Target, a bacterial Bro-N domain-containing protein (possibly a single domain of it): MDTHLAVFEGKQIRKLMHHGEWWFSVTDICTVLTESPDGGAYWRKLKQRLLEEGSQVVTFCHGLKLEASDGKKYETDCANTEGVFRIIQSIP

Starting nanobody, with residues numbered sequentially along the chain: QVQLVESGGGLVQAGGSLRLSCAASGFTYRILYRAWYRQAPGKEREWVAAIIIIGNSTKYADSVKGRFTISRDNAKNTVYLQMNSLKPEDTAVYYCYVLGRGHYWGQGTQVTVSA

Here is the predicted structure of the unmutated complex.
């Protein structure tokens, strides 16, 4: 499965076709939302808070292999459109 | 400077329709998510409808599915909420919302649905 890019105002969000729908890198979404060069760190803190609160939002995320800047694929939390919506709804 | 301006609210009888508009200006950066929320007196603000721009998808609260439609006009940088088959329980202040480099809210527009 090839990693694809959605370009959003000069920022790239990785996506992958999985089981007939698009899945998006959660860390890339967090980078766009926070202007943080480290959207992974932002997502880790948010994910921890959601899990501690007993939120079901994290159940919409799946680890999928996406290509990183070094050309290698790494397991990365991804969400389909429903999951992206749920994550956005959870940002304080 | 960033502004969101709602319009289109008013008084309407049950079964009627209104179209709300939210014009956005001053955004020189990405907007990922545009939505409508509403707040009735004595209640918490609730989500109504959204456009998830990256997924090119719309979502609706169960209470408005089939009656409300969210849409956008990119040339005018405006999002609309078409509200049909209005009920008295739809009475609220409606707020448009943008998520981009922060959280941005409009001032709100009153929608009142009389029995």
């Amino acid at each position: 499965m090839d990693t694809h890019l959605a370009v959003f105002e000069g920022k790239q969000i990785r996506k992958l076709m999985h089981h007939g729908e698009w899945w998006f890198s959660v860390t890339d979404i967090c980078t766009v939302l926070t202007e943080s060069p480290d959207g992974g760190a932002y997502w880790r803190k948010l994910k921890q808070r959601l899990l501690e609160e007993g939120s079901q939002v994290v159940t919409f995320c799946h680890g999928l292999k996406l290509e990183a800047s070094d050309g290698k694929k790494y397991e990365t939390d991804c969400a389909n459109t429903e999951g992206v919506f749920r994550i956005i709804q959870s940002i304080p | 400077q960033v502004q969101l301006v709602e319009s289109g609210g008013g008084l309407v009888q049950a079964g009627g329709s209104l179209r709300l508009s939210c014009a956005a200006s001053g955004f020189t950066y990405r907007i990922l998510y545009r939505a409508w929320y509403r707040q009735a007196p004595g209640k918490e603000r609730e989500w109504v409808a959204a456009i998830i721009i990256i997924g090119n998808s719309t979502k609706y609260a169960d209470s408005v599915k089939g009656r409300f439609t969210i849409s956008r006009d990119n040339a005018k940088n405006t999002v609309y909420l078409q509200m049909n088959s209005l009920k008295p329980e739809d009475t609220a202040v409606y707020y448009c919302y943008v998520l981009g480099r922060g959280h941005y809210w409009g001032q709100g527009t009153q929608v009142t649905v009389s029995a």

The site combined a strand region around target F8, K11, I13 and F24, a helical stretch around V32 and L33 with the acidic loop residues E9 and E35 nearby, and a largely hydrophobic helical face running from T81 to I88. At the start, the binder's CDR1 reached target F8, L33 and F85, CDR2 spanned the strands and the helical face, and CDR3 met I88, E35 and P92. Structures and effects alike were computed, with nothing measured by experiment. Each design was made from the best one so far, called the parent, and compared with it.

Design 1 combined Y33F in CDR1 with I52S in CDR2, and computed binding went down. In the parent, binder Y33 lay against target F85 and I88, and binder I52 against target T81 and F85. The variant could not be placed reliably. Losing the tyrosine hydroxyl or trading a hydrophobic side chain for a small polar one could each have mattered.

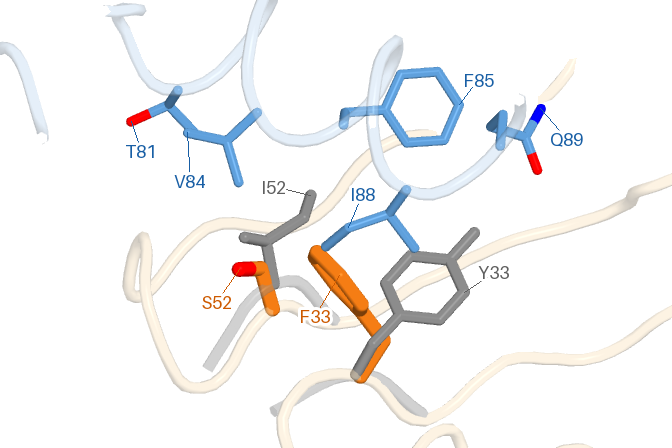
Y33F and I52S laid onto the parent's pose near target T81, F85 and I88, with old side chains gray, new ones orange and target residues blue. The close-ups each come from a single predicted structure, whose polar contacts are dashed; some don't hold up in repeat predictions, and the text doesn't count them.

Design 2, with Y29F in CDR1 and L99S in CDR3, came out behind in the prediction. Binder Y29 had only grazed target E9, whereas binder L99 had rested on target I88. No dependable pose emerged. Serine offers little to a hydrophobic partner, which made L99S the likelier cause, though it was not tested alone.

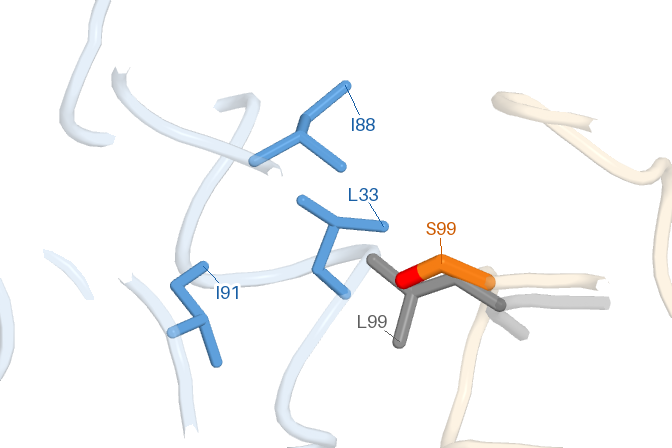
L99S near target L33, I88 and I91.

Design 3 made the single edit Y33W and scored below the parent. With the binder's placement uncertain, there were no new contacts to read. Tryptophan is aromatic like tyrosine, but its larger ring system may not have fitted against target F85 and I88.

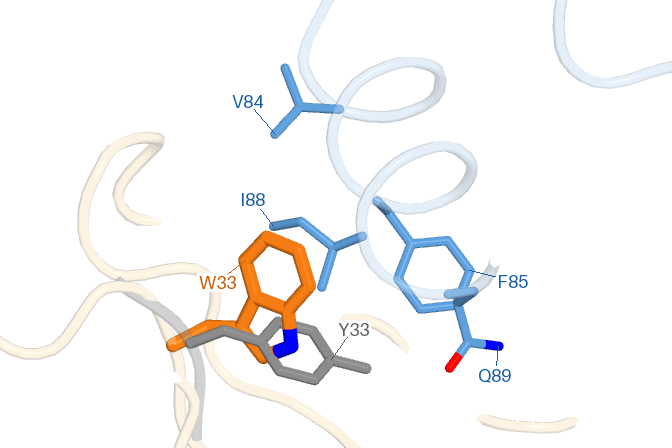
Y33W laid onto the parent's pose beside target V84, F85, I88 and Q89.

Design 4, Y33R, was less likely to bind, by the model. It too lacked a trustworthy pose. A flexible, charged side chain was presumably a poor substitute for a ring lying on target F85 and I88.

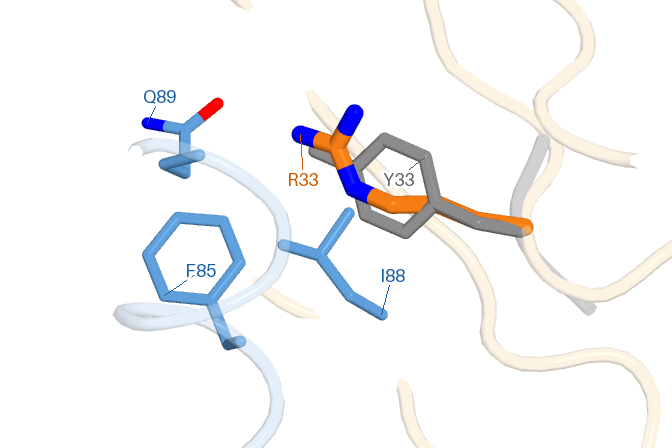
Y33R laid onto the parent's pose beside target F85, I88 and Q89.

Design 5 introduced G100R in CDR3, and computed binding went up sharply. The glycine had hardly reached target L33, while the arginine lay against target E9 and formed a salt bridge with it. Next door, binder R101 gained a backbone-to-backbone hydrogen bond with target L33 and contact with T34, and binder S57 met target T81. Binder R30 lost its packing with target E9, and binder L32 with target V32. A long polar side chain apparently suited this acidic edge and may have helped seat the loop. This design became the parent.

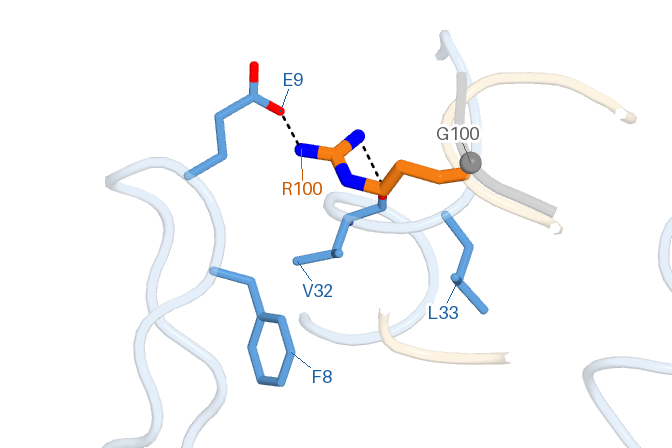
G100R with target F8, E9, V32 and L33.

Design 6 carried A50D in CDR2 and fell far behind in the prediction. The binder's alanine had sat just within reach of target F85, and the aspartate variant gave no credible pose. A carboxylate beside that hydrophobic ring would probably give up water with little in return.

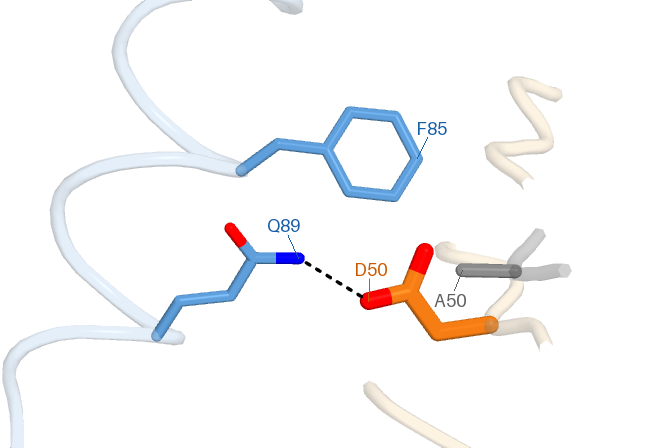
A50D near target F85 and Q89.

Design 7 applied Y33R to the parent carrying G100R, and it scored far below that parent. Again the model could not settle on a placement. The changes at CDR3 had evidently not made the tyrosine's contact with target F85 and I88 dispensable.

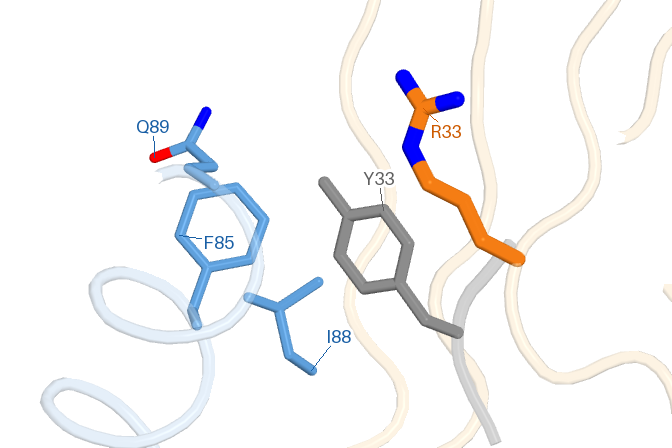
Y33R with target F85, I88 and Q89.

Design 8 paired G55I in CDR2 with R101G in CDR3 and came out ahead in the prediction. Binder I55 rested on target F24, which the glycine had only skimmed. Binder G101 kept the backbone hydrogen bond to target L33, while shedding the arginine's contact with T34 and its positive charge close to K11. The pose shifted: binder A50, I52 and I54 gained target F85, I88 and K11, respectively, while binder R30, W47 and I54 lost target F8, F85 and F24. Added hydrophobic contact and reduced repulsion were both plausible causes, and both edits were carried forward.

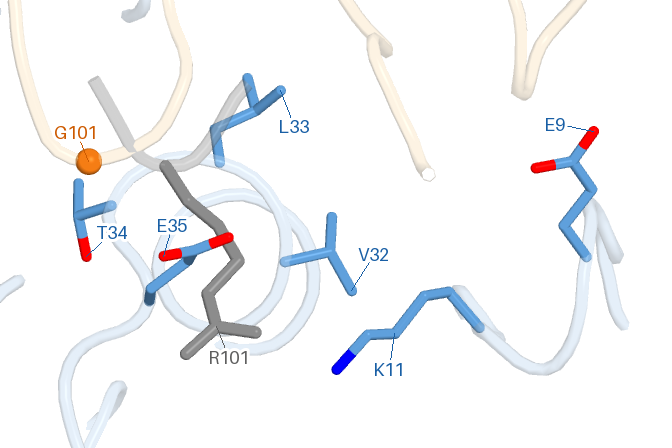
R101G with target K11, L33, T34 and E35.

Design 9, with I55V and L99T, was predicted to be very harmful. In the parent, binder I55 covered target F24, and binder L99 now lay against target L33 and I91. The variant had no reliable pose. Both edits shortened a hydrophobic side chain and threonine added polarity, so either could have been responsible.

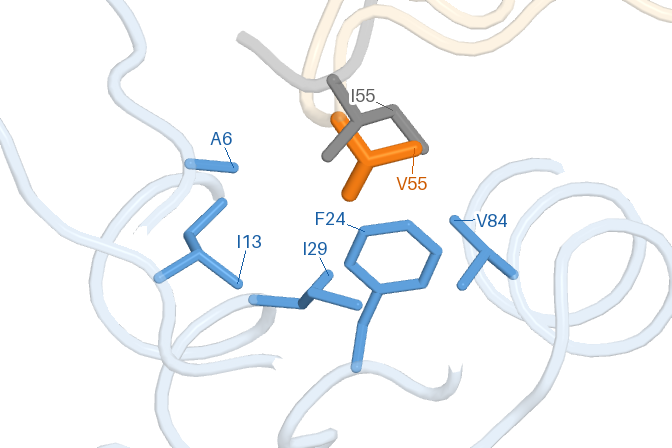
I55V near target A6, I13, F24 and V84.

Design 10 made two CDR1 edits, R30S and L32A, and computed binding stayed about level. Binder S30 kept contact with target E9 without putting a positive charge beside K11. Binder A32 just brushed target L33, where leucine had reached F8, V32 and L33. Electrostatic relief may have offset lost packing. The parent was retained.

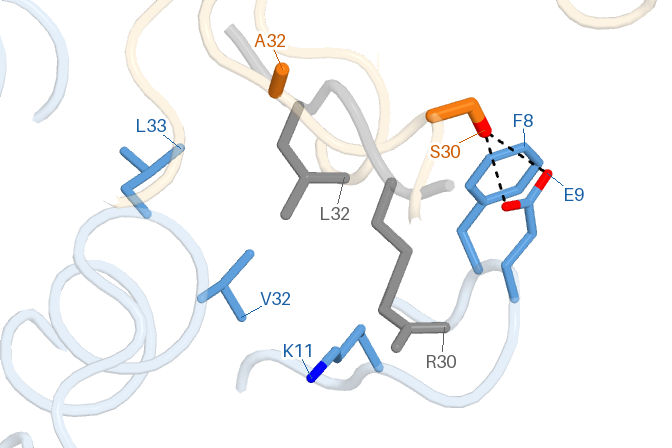
R30S and L32A with target F8, E9, K11, V32 and L33.

Design 11 combined I54A in CDR2 with L99M and scored below the parent. Binder I54 had spread across target F8, K11, Q12 and I13, but alanine reached only F8. Binder M99 kept the leucine's partners, target L33 and I91. The contacts pointed toward the lost strand coverage, although the methionine could also have contributed.

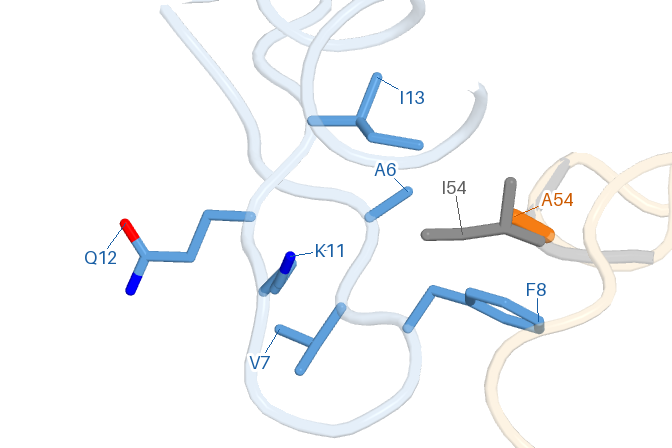
I54A beside target F8, K11, Q12 and I13.

With I54Y alone, design 12 was much less likely to bind, by the model. The tyrosine lay against target A6, V7, F8 and I13 and hydrogen-bonded to the backbone of A6, V7 and I13, but no longer contacted K11 or Q12. Binder R30 regained target F8. These contacts did not explain so large a drop. Taken with the alanine variant, the result suggested a preference for isoleucine's intermediate size and shape.

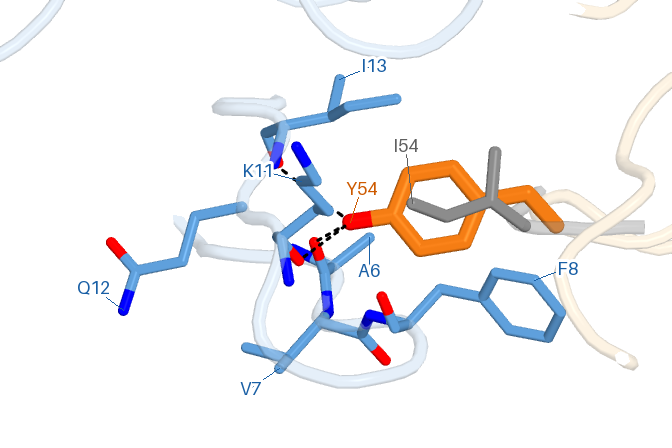
I54Y among target A6, V7, F8 and I13.

Design 13 introduced A50Y, and computed binding went down steeply. The tyrosine met target T81 instead of F85, and the pose moved. Binder Y33 and I52 both lost target I88, and binder I54 lost target K11. Binder R30 gained contact with target F8, a salt bridge to E9 and a hydrogen bond to the V32 backbone, without making up the difference. Like aspartate, tyrosine seemed ill suited to what was probably a tight, nonpolar spot.

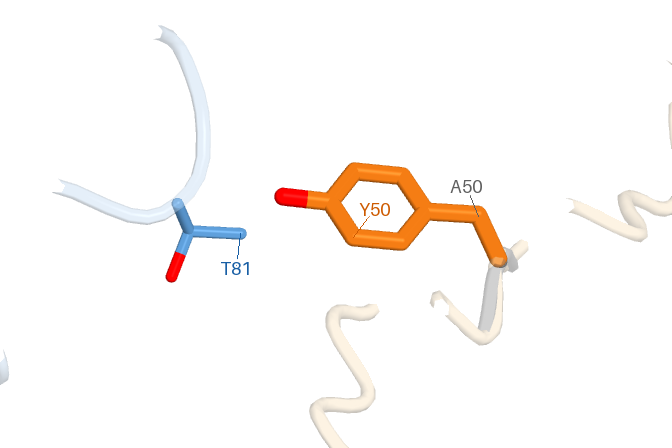
A50Y near target T81, with the old binder laid onto the new pose.

Design 14 brought in two prolines, I55P and L99P, and finished well behind in the prediction. Binder P55 contacted target F24, T81 and V84, but binder P99 only grazed target L33 and I88 and left I91. Binder I52 lost target I88, binder I54 exchanged target K11 and Q12 for F24, and binder R30 picked up target F8. Proline restricts the backbone, so either loop may have been distorted.

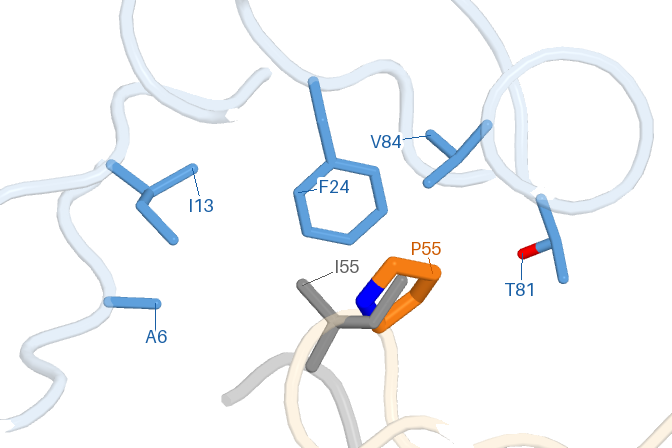
I55P with target F24, T81 and V84.

Design 15 tested R30S by itself, and the edit was predicted to be helpful. The arginine had lain against target E9 and K11, close to the lysine's like charge, while the serine made only faint contact with F8 and E9. Removing that repulsion was a plausible benefit, even though binder R100 now sat near target K11. The comparison also implied that L32A had cancelled this gain in design 10. R30S was carried forward.

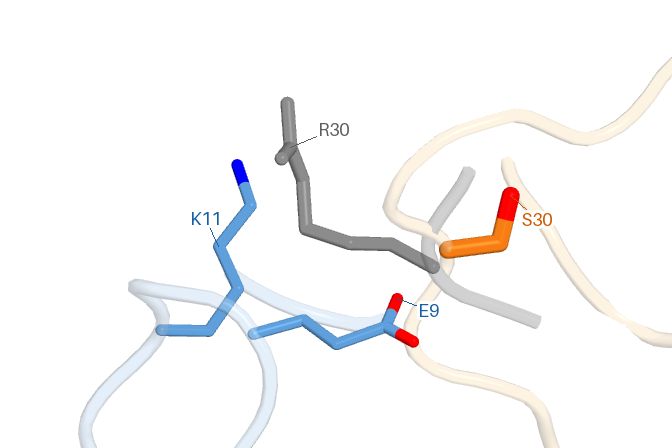
R30S beside target E9 and K11.

Design 16, R100Q, scored above the parent. By then binder R100 was forming its salt bridge with target E35, while lying close to K11. Glutamine hydrogen-bonded to target E35 and to the backbone of V32, with no charge to repel the lysine. The earlier benefit of arginine over glycine may therefore have owed more to reach and polar contacts than to charge. The edit was kept.

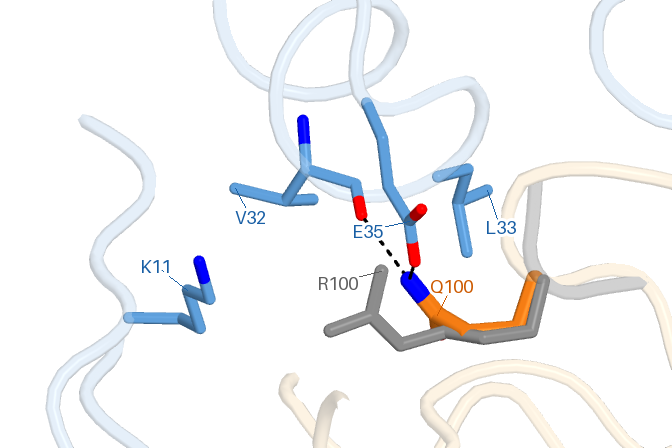
R100Q with target K11, V32, L33 and E35.

Design 16 was the best overall, with a confidently modelled interface and computed binding far above that of the start. It carried R30S, G55I, G100Q and R101G.

Final sequence: QVQLVESGGGLVQAGGSLRLSCAASGFTYSILYRAWYRQAPGKEREWVAAIIIIINSTKYADSVKGRFTISRDNAKNTVYLQMNSLKPEDTAVYYCYVLQGGHYWGQGTQVTVSA

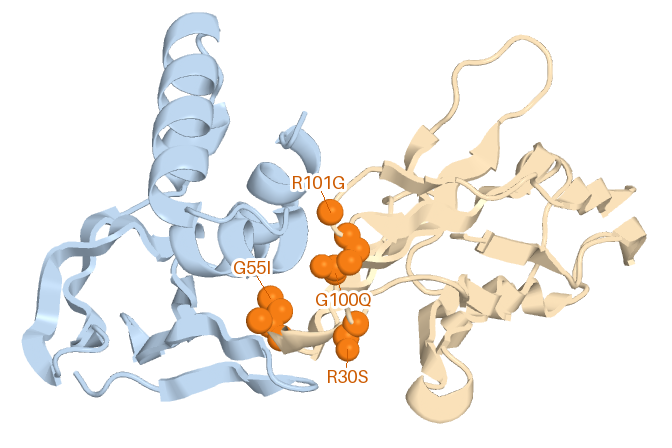
The whole final complex, with the target pale blue, the binder pale orange and side chains that differ from the start as orange spheres.

For this target, the predictions favored hydrophobic contact in the middle of the site and neutral residues along its charged edge. Against target F85 and I88, they favored binder Y33 over tryptophan or arginine, with a small A50 beside F85 rather than an acidic or bulky residue. On the strands, they favored isoleucine at binder 54 and, by inference, leucine at binder 32 against target F8 and V32. Binder I52 on the helical face, I55 on target F24 and L99 on target I91 also appeared worth keeping, though they were only ever edited in pairs.

Near target E9, K11 and E35, the predictions favored a small polar serine at binder 30, a longer hydrogen-bonding glutamine at 100 and, with less certainty, glycine at 101, whose backbone bonded to target L33. Positive charge close to target K11 appeared best avoided, even with glutamates nearby, as did shrinking the hydrophobic side chains or placing prolines at binder 55 and 99 together.